# Reshaping a minibinder for a Gemmatimonadota RNA-binding protein

Our target was an RNA-binding protein from Gemmatimonadota.

Target sequence: MPNGPDSPERLADLLTQFLKRSGIDARVKQAAVLEQWGALVGPQIAAVTRPLSITEDGTLFVAVRSHTWMSELTMMERELLASINRITGDKPIHRLRWTLMR

Starting minibinder: SYVTKADKEAILSEAPEPLEKPRELEREAEEVAEKIEEVEEEYAEAPSEELEEELAELHAKHHRLFIGSLIFILASIAAVVARVLRRRNQ

Backbone model:
Amino acid sequence: MPNGPDSPERLADLLTQFLKRSGIDARVKQAAVLEQWGALVGPQIAAVTRPLSITEDGTLFVAVRSHTWMSELTMMERELLASINRITGDKPIHRLRWTLMR
Amino acid sequence: SYVTKADKEAILSEAPEPLEKPRELEREAEEVAEKIEEVEEEYAEAPSEELEEELAELHAKHHRLFIGSLIFILASIAAVVARVLRRRNQ
């Protein structure tokens, strides 16, 4: 068992500890949100949106195709955040901010 | 593959230096995020096409800084892993 004081650890476990100790674990998980956007929000929403970036305080900026979709998605914010946060770990995204695709 | 306790400490003690560039970009991104919030407040008070264009440029800048930081983070992780592997082969 690789958990004793002198036991070797798997490389994957070491990388996880490195990411947490260095403070970048949350940032790596945030990148996964952008990569997995379609799976997290579904193909219909993914077709009309593009995730842009995430702020330090946990705001995700999303570009949206139209004002009509912006209104619909704003009403779904709690459901979307719940889905997104299945993969964000210890630093969840707290808020979505919508901007029009230009 | 497995790593020893000594390898673990070497990797963890060397992490800060590879992360200087990503953290610099993240600080710049936070300055842009603050500017976005300020411009959004101005837009809510007095919407205009000029403010919409400014917001679009700020979002594009934040996106580039965010992606750039992620790219350097990945490079930093790869560099740390490569150093561990070279030490084990020496």

Nothing here was measured at the bench; every structure and every effect on binding was computed.

## Leucine in place of His62

Leucine in place of the binder's His62 was expected to leave binding about as it was. On the second helix, the histidine had hydrogen-bonded to target Ser53 and rested against Thr55 and Phe61. Leucine gave up that bond and Thr55 but reached target Leu52, so nonpolar packing may have covered the loss. The starting sequence remained the working design.

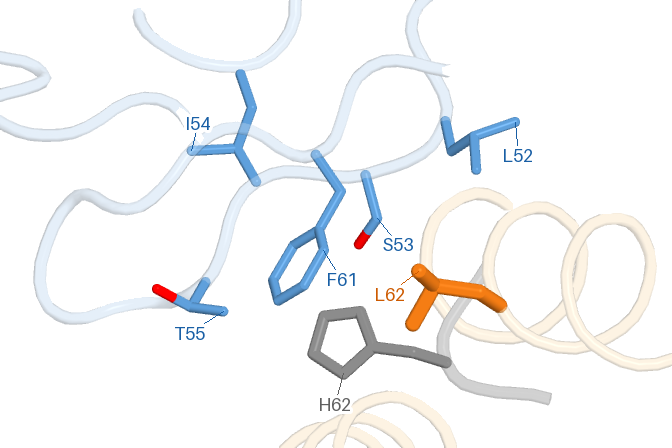
Leucine (orange) in place of binder His62 (gray), with target Leu52, Ser53, Thr55 and Phe61 in blue. In every panel, a dashed line is a polar contact in that particular model; only those that persist from model to model count as bonds in the text.

## Tyrosine in place of His62

Swapping in tyrosine at the same position left a far weaker binder in the prediction, and the mutation was dropped. No reliable bound arrangement emerged, so we had no new contacts to inspect. Perhaps the larger ring could not fit where histidine had met target Ser53, Thr55 and Phe61.

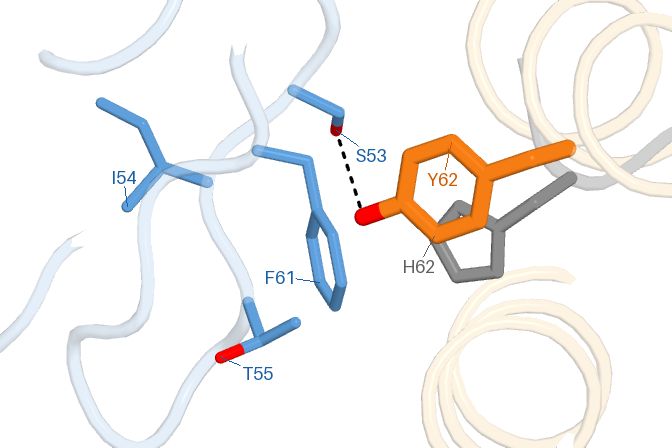
Tyrosine in place of binder His62, with target Ser53, Ile54, Thr55 and Phe61.

## Isoleucine in place of His62, histidine in place of Val81

The variant with isoleucine in place of His62 and histidine in place of Val81 showed poorer predicted binding and was set aside. Isoleucine touched target Leu52 and Ser53 but, unlike leucine, missed Phe61. Farther along the second helix, position 81 traded target Leu15 for Leu11. Isoleucine's branched shape or a polar ring among leucines could each have been responsible.

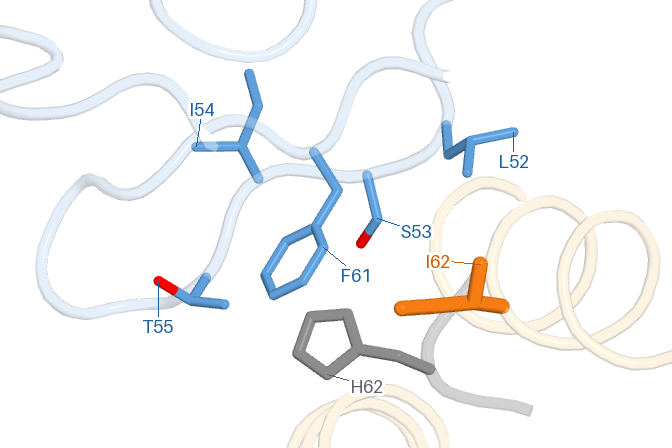
Isoleucine in place of binder His62, with target Leu52, Ser53, Thr55 and Phe61.

## Leucine in place of Phe66

Leucine in place of Phe66 was worth a look, because it was predicted to impair binding severely. From the second helix, the phenylalanine had spanned target Arg27, Leu34, Ser53 and Ile54. With leucine, the binder could not be placed with confidence, suggesting that this surface needed the broad ring. Phe66 stayed.

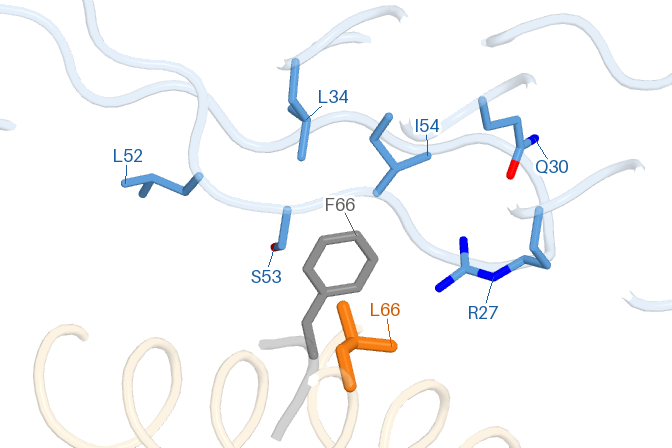
Leucine in place of binder Phe66, with target Arg27, Leu34, Ser53 and Ile54.

## Glycine in place of Leu19, alanine in place of Ile67

With glycine in place of Leu19 and alanine in place of Ile67, computed affinity moved downward. Leu19, on the binder's first helix, had leaned on target Ser22 and Ile24, while Ile67, on the second, had only grazed target Leu34. Neither replacement held a contact, and neither was kept. Glycine may also have loosened its helix, but this step could not separate the mutations.

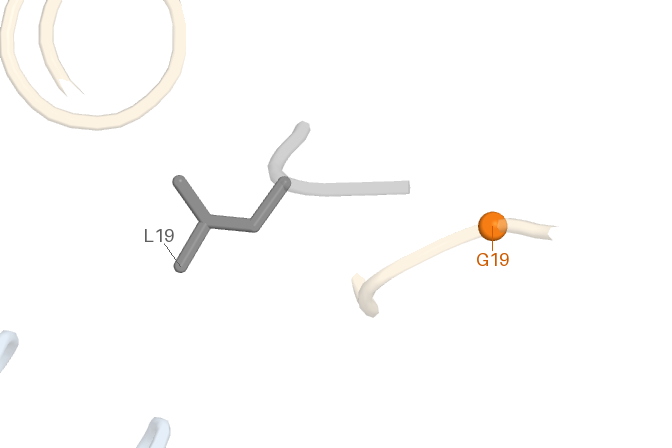
Glycine in place of binder Leu19, with the old binder laid onto the new pose.

## Lysine in place of Ile36

Lysine in place of Ile36 was expected to weaken binding greatly. This first-helix isoleucine had lain against target Phe61, and the variant yielded no trustworthy complex. A charge was plausibly unwelcome against that aromatic surface. The working design kept its isoleucine.

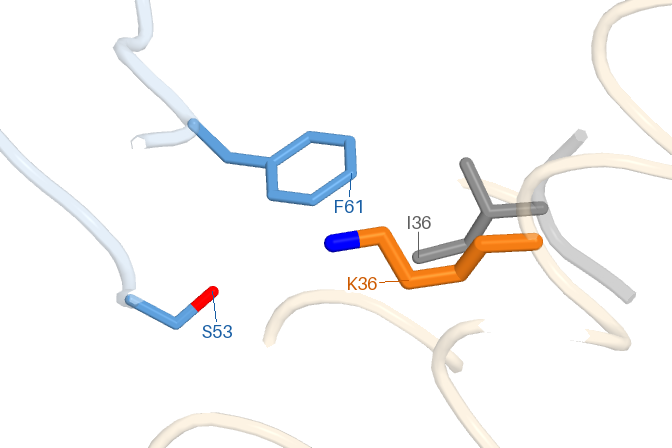
Lysine in place of binder Ile36, with target Ser53 and Phe61.

## Phenylalanine in place of His59

Swapping in phenylalanine in place of His59 made for a stronger predicted binder. The second-helix histidine had touched target Phe61 and Thr99; phenylalanine retained those and added Leu52, Arg97 and Trp98. A fully nonpolar ring apparently suited this face of the target's strands. Despite some packing lost elsewhere, the variant became the working design.

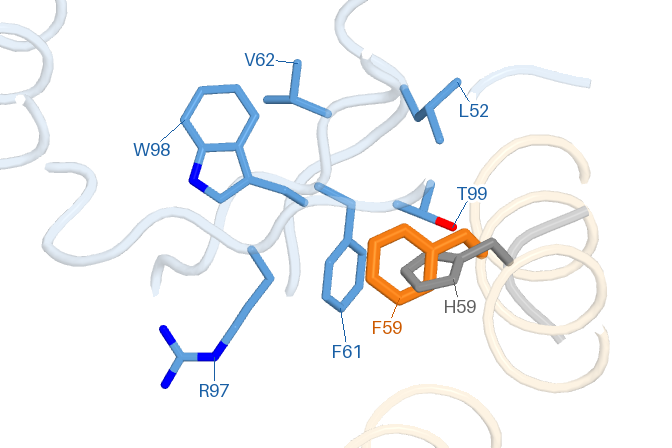
Phenylalanine in place of binder His59, with target Leu52, Phe61, Arg97, Trp98 and Thr99.

## Methionine in place of Ile11

The variant with methionine in place of Ile11 showed better modelled binding. Early in the first helix, isoleucine had scarcely reached target Leu14, whereas methionine settled against it. The longer, more flexible side chain probably closed a gap. Met11 joined Phe59 in the working design.

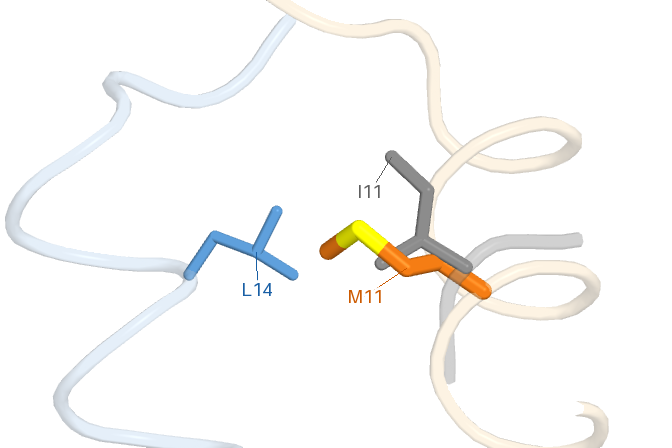
Methionine in place of binder Ile11, with target Leu14.

## Aspartate in place of Glu53

Aspartate in place of Glu53 deserved a look, because it hardly moved predicted binding. The second-helix glutamate had only brushed target Arg102, while aspartate formed a salt bridge with it. Why no gain? Water competes for charged groups, which may have cancelled the benefit, and binder Glu26 also came near the like-charged target Glu56. Glu53 stayed.

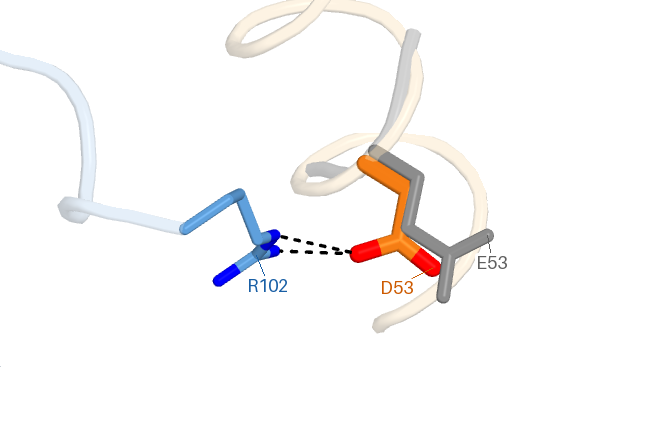
Aspartate in place of binder Glu53, with target Arg102.

## Leucine in place of Val80

With leucine in place of Val80, computed affinity stayed about level. Late in the second helix, the longer side chain turned a glancing touch on target Phe18 into real packing. However, binder Leu12 lost target Arg21 and binder Ile77 lost target Ile24, possibly an even trade. The mutation was not carried forward.

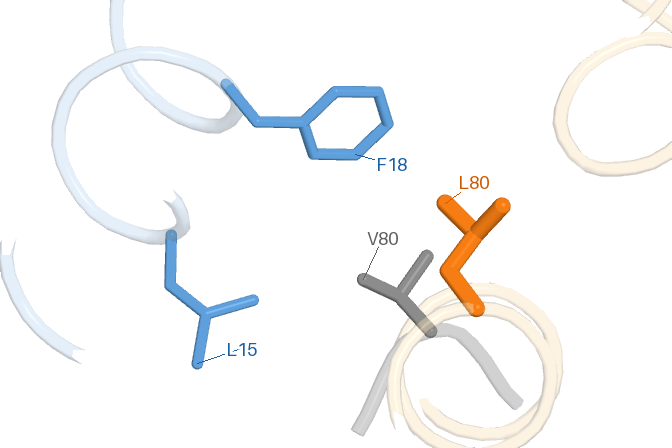
Leucine in place of binder Val80, with target Leu15 and Phe18.

## Glutamate in place of Arg23, histidine in place of Phe59

Glutamate in place of Arg23, together with histidine in place of Phe59, was expected to weaken binding sharply. The first-helix arginine had skimmed target Ser22, and glutamate found no lasting partner. Histidine retained target Leu52, Phe61 and Thr99 but lost Arg97 and Trp98. Undoing the earlier gain at position 59 probably hurt, though the charge reversal may have contributed. Both were discarded.

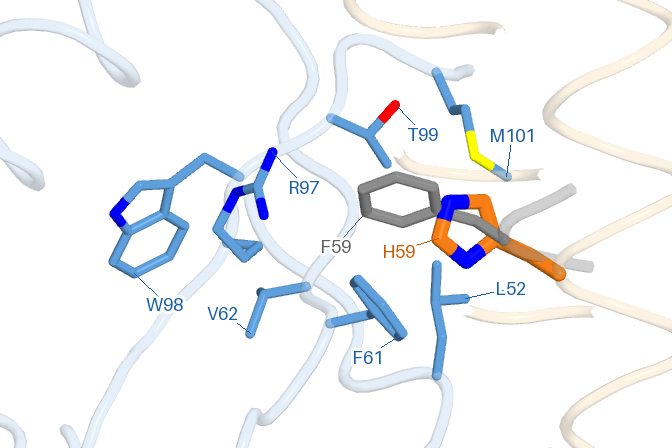
Histidine in place of binder Phe59, with target Leu52, Phe61, Arg97, Trp98 and Thr99.

## Isoleucine in place of Val3, lysine in place of Phe59

Putting isoleucine in place of Val3 and lysine in place of Phe59 left a much weaker predicted binder. In the binder's opening loop, valine had hydrogen-bonded backbone to backbone with target Glu9 and touched Leu14; isoleucine merely grazed target Arg10. Lysine kept only target Phe61 among the ring's partners, and its charge may have sat poorly near target Arg97. Either loss could have mattered, and neither mutation survived.

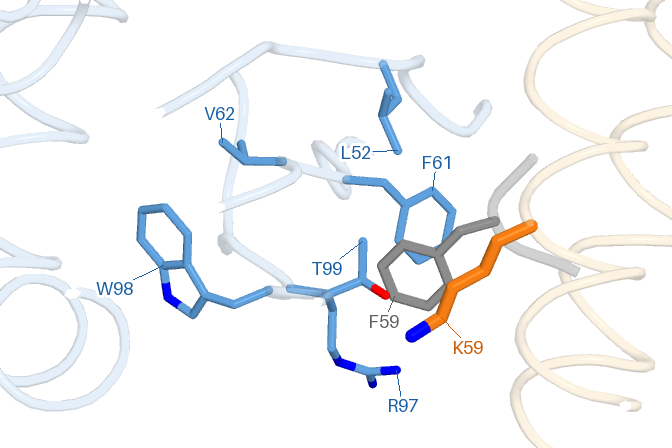
Lysine in place of binder Phe59, with target Leu52, Phe61, Arg97, Trp98 and Thr99.

## Glutamate in place of Ala56

The variant with glutamate in place of Ala56 showed far poorer computed binding and was dropped. Like the second-helix alanine, glutamate rested against target Arg102, and it even added a salt bridge. Meanwhile, binder Glu52 lost its hydrogen bond to target His67, and binder Ile77 left target Ile24. Crowding was possible, but the contacts did not clearly explain so large a fall.

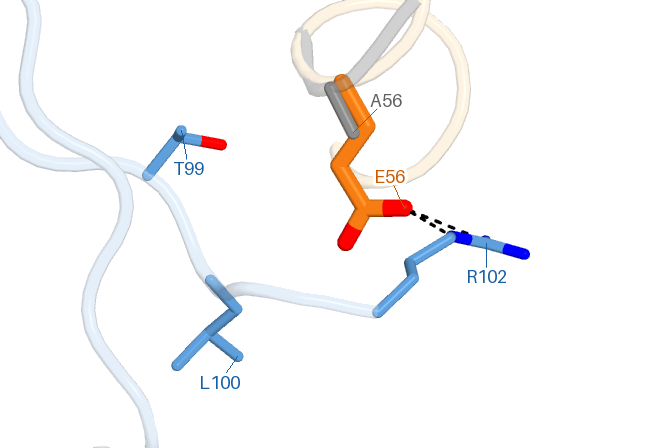
Glutamate in place of binder Ala56, with target Thr99, Leu100 and Arg102.

## Methionine in place of Leu12

Methionine in place of Leu12 was worth a look, because it left predicted binding essentially unmoved. The first-helix leucine had met target Leu14, Phe18 and Arg21, while methionine met only Phe18. Those other contacts therefore seemed dispensable. The working design was unchanged.

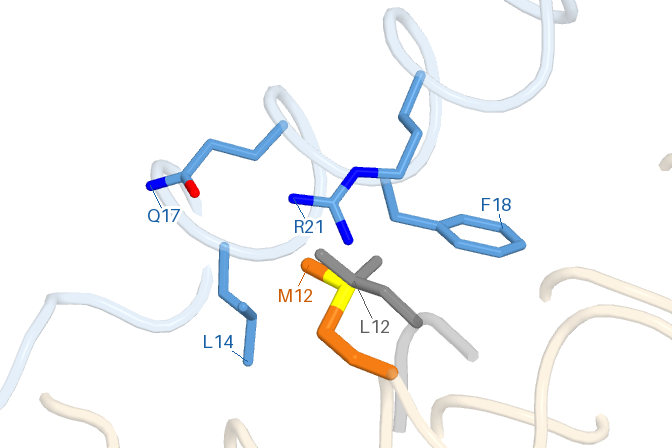
Methionine in place of binder Leu12, with target Leu14, Gln17, Phe18 and Arg21.

## Leucine in place of Ala15, tyrosine in place of Pro22

With leucine in place of Ala15 and tyrosine in place of Pro22, modelled affinity moved upward. Leucine offered more nonpolar surface to alanine's partner, target Phe18. Tyrosine reached target Ile24 where proline had held no contact, and removing proline may have steadied the first helix. Nearby, binder Met11 shifted from target Leu14 to Leu11, and binder Arg23 hydrogen-bonded to the backbone of target Ser22. Both mutations entered the working design, their separate contributions unknown.

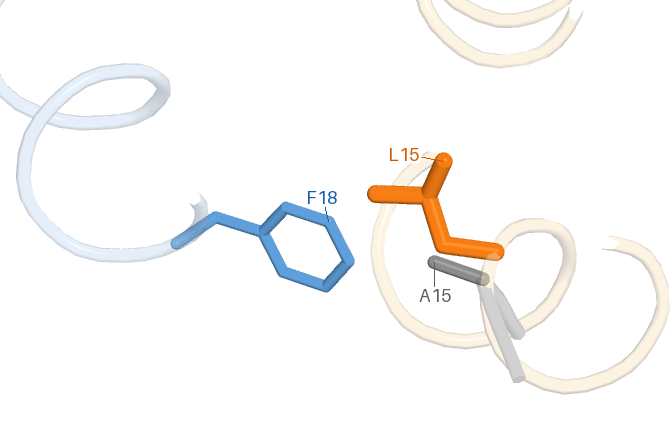
Leucine in place of binder Ala15, with target Phe18.

## Asparagine in place of Val3, tryptophan in place of Leu12

Asparagine in place of Val3, with tryptophan in place of Leu12, was expected to leave binding much as it was. Tryptophan covered target Gln17, Phe18 and Arg21, where leucine by now only brushed Phe18. But asparagine lost contact, and the binder's opening loop gave up its backbone hydrogen bonds to target Glu9 and Leu11. Gain and loss may have balanced; neither mutation was retained.

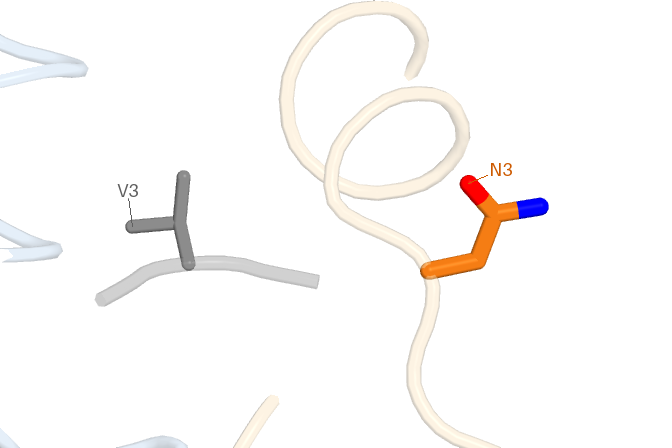
Asparagine in place of binder Val3, with the old binder laid onto the new pose.

## Tryptophan in place of Glu53

Swapping in tryptophan in place of Glu53 gave a binder predicted to be about equally good. By this step, the glutamate both lay against target Arg102 and formed a salt bridge with it. Tryptophan preserved only the packing, again suggesting that this charge pair added little. Glu53 remained.

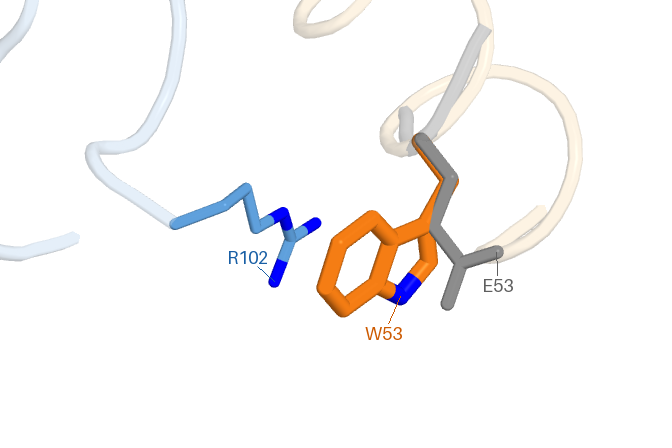
Tryptophan in place of binder Glu53, with target Arg102.

## Glutamine in place of Glu37

The variant with glutamine in place of Glu37 showed nearly unchanged computed binding and was not adopted. The first-helix glutamate had formed a salt bridge with target Arg95, while neutral glutamine made no persistent contact. Here too, a salt bridge appeared expendable.

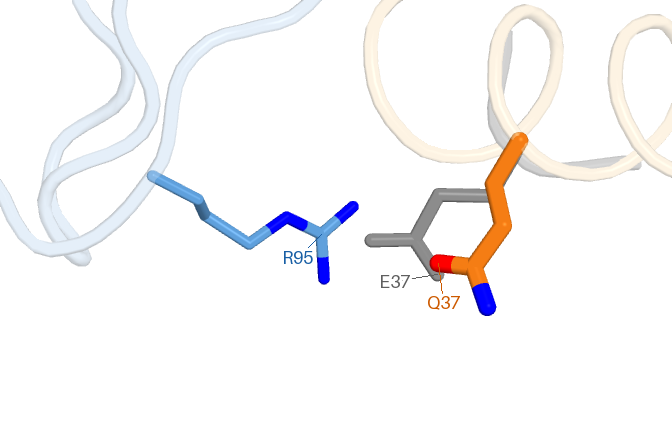
Glutamine in place of binder Glu37, with target Arg95.

## Tyrosine in place of Phe59

Tyrosine in place of Phe59 merited a look, because it impaired predicted binding. Tyrosine held on to target Phe61 and Thr99 but lost Leu52, Arg97 and Trp98, and some distant packing on target Leu11 and Phe18 went too. The added hydroxyl probably made the ring too long or too polar for this site. Phe59 stayed.

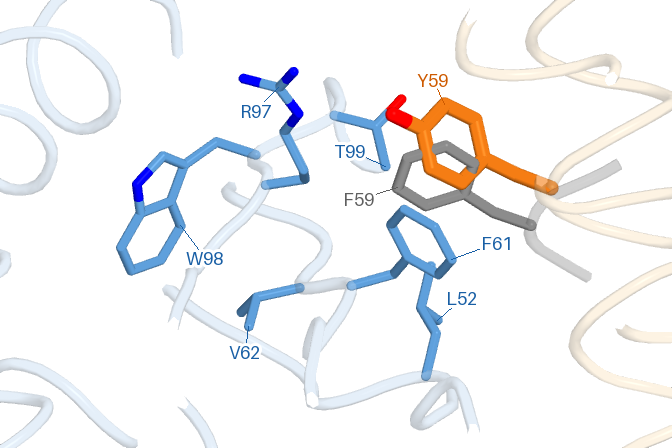
Tyrosine in place of binder Phe59, with target Leu52, Phe61, Arg97, Trp98 and Thr99.

## The final design and what the predictions favored

The best design carried methionine in place of Ile11, leucine in place of Ala15, tyrosine in place of Pro22 and phenylalanine in place of His59. It was predicted to bind far better than the starting design, with a confidently modelled interface.

Final sequence: SYVTKADKEAMLSELPEPLEKYRELEREAEEVAEKIEEVEEEYAEAPSEELEEELAELFAKHHRLFIGSLIFILASIAAVVARVLRRRNQ

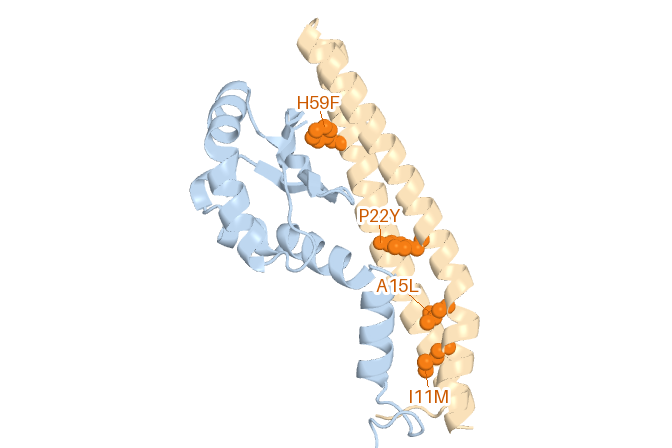
The final complex, with the target pale blue, the binder pale orange and the changed side chains as orange spheres.

So what did this target want? Against its strands, around Leu52 and Phe61, the predictions favored a nonpolar aromatic ring at binder position 59, supported by hydrophobic Ile36, broad Phe66 and small Ala56. Binder position 62 accepted histidine or leucine. Against the target's helical stretch from Leu11 to Ile24, they favored generous hydrophobic side chains on the binder: Met11, and Leu15 with Tyr22 as a pair.

The predictions argued against tyrosine at binder positions 59 and 62, lysine at 36, glutamate at 56 and leucine at 66. Salt bridges from binder positions 37 and 53 made little difference. Overall, predicted binding owed more to well-fitted nonpolar packing than to extra charge pairs.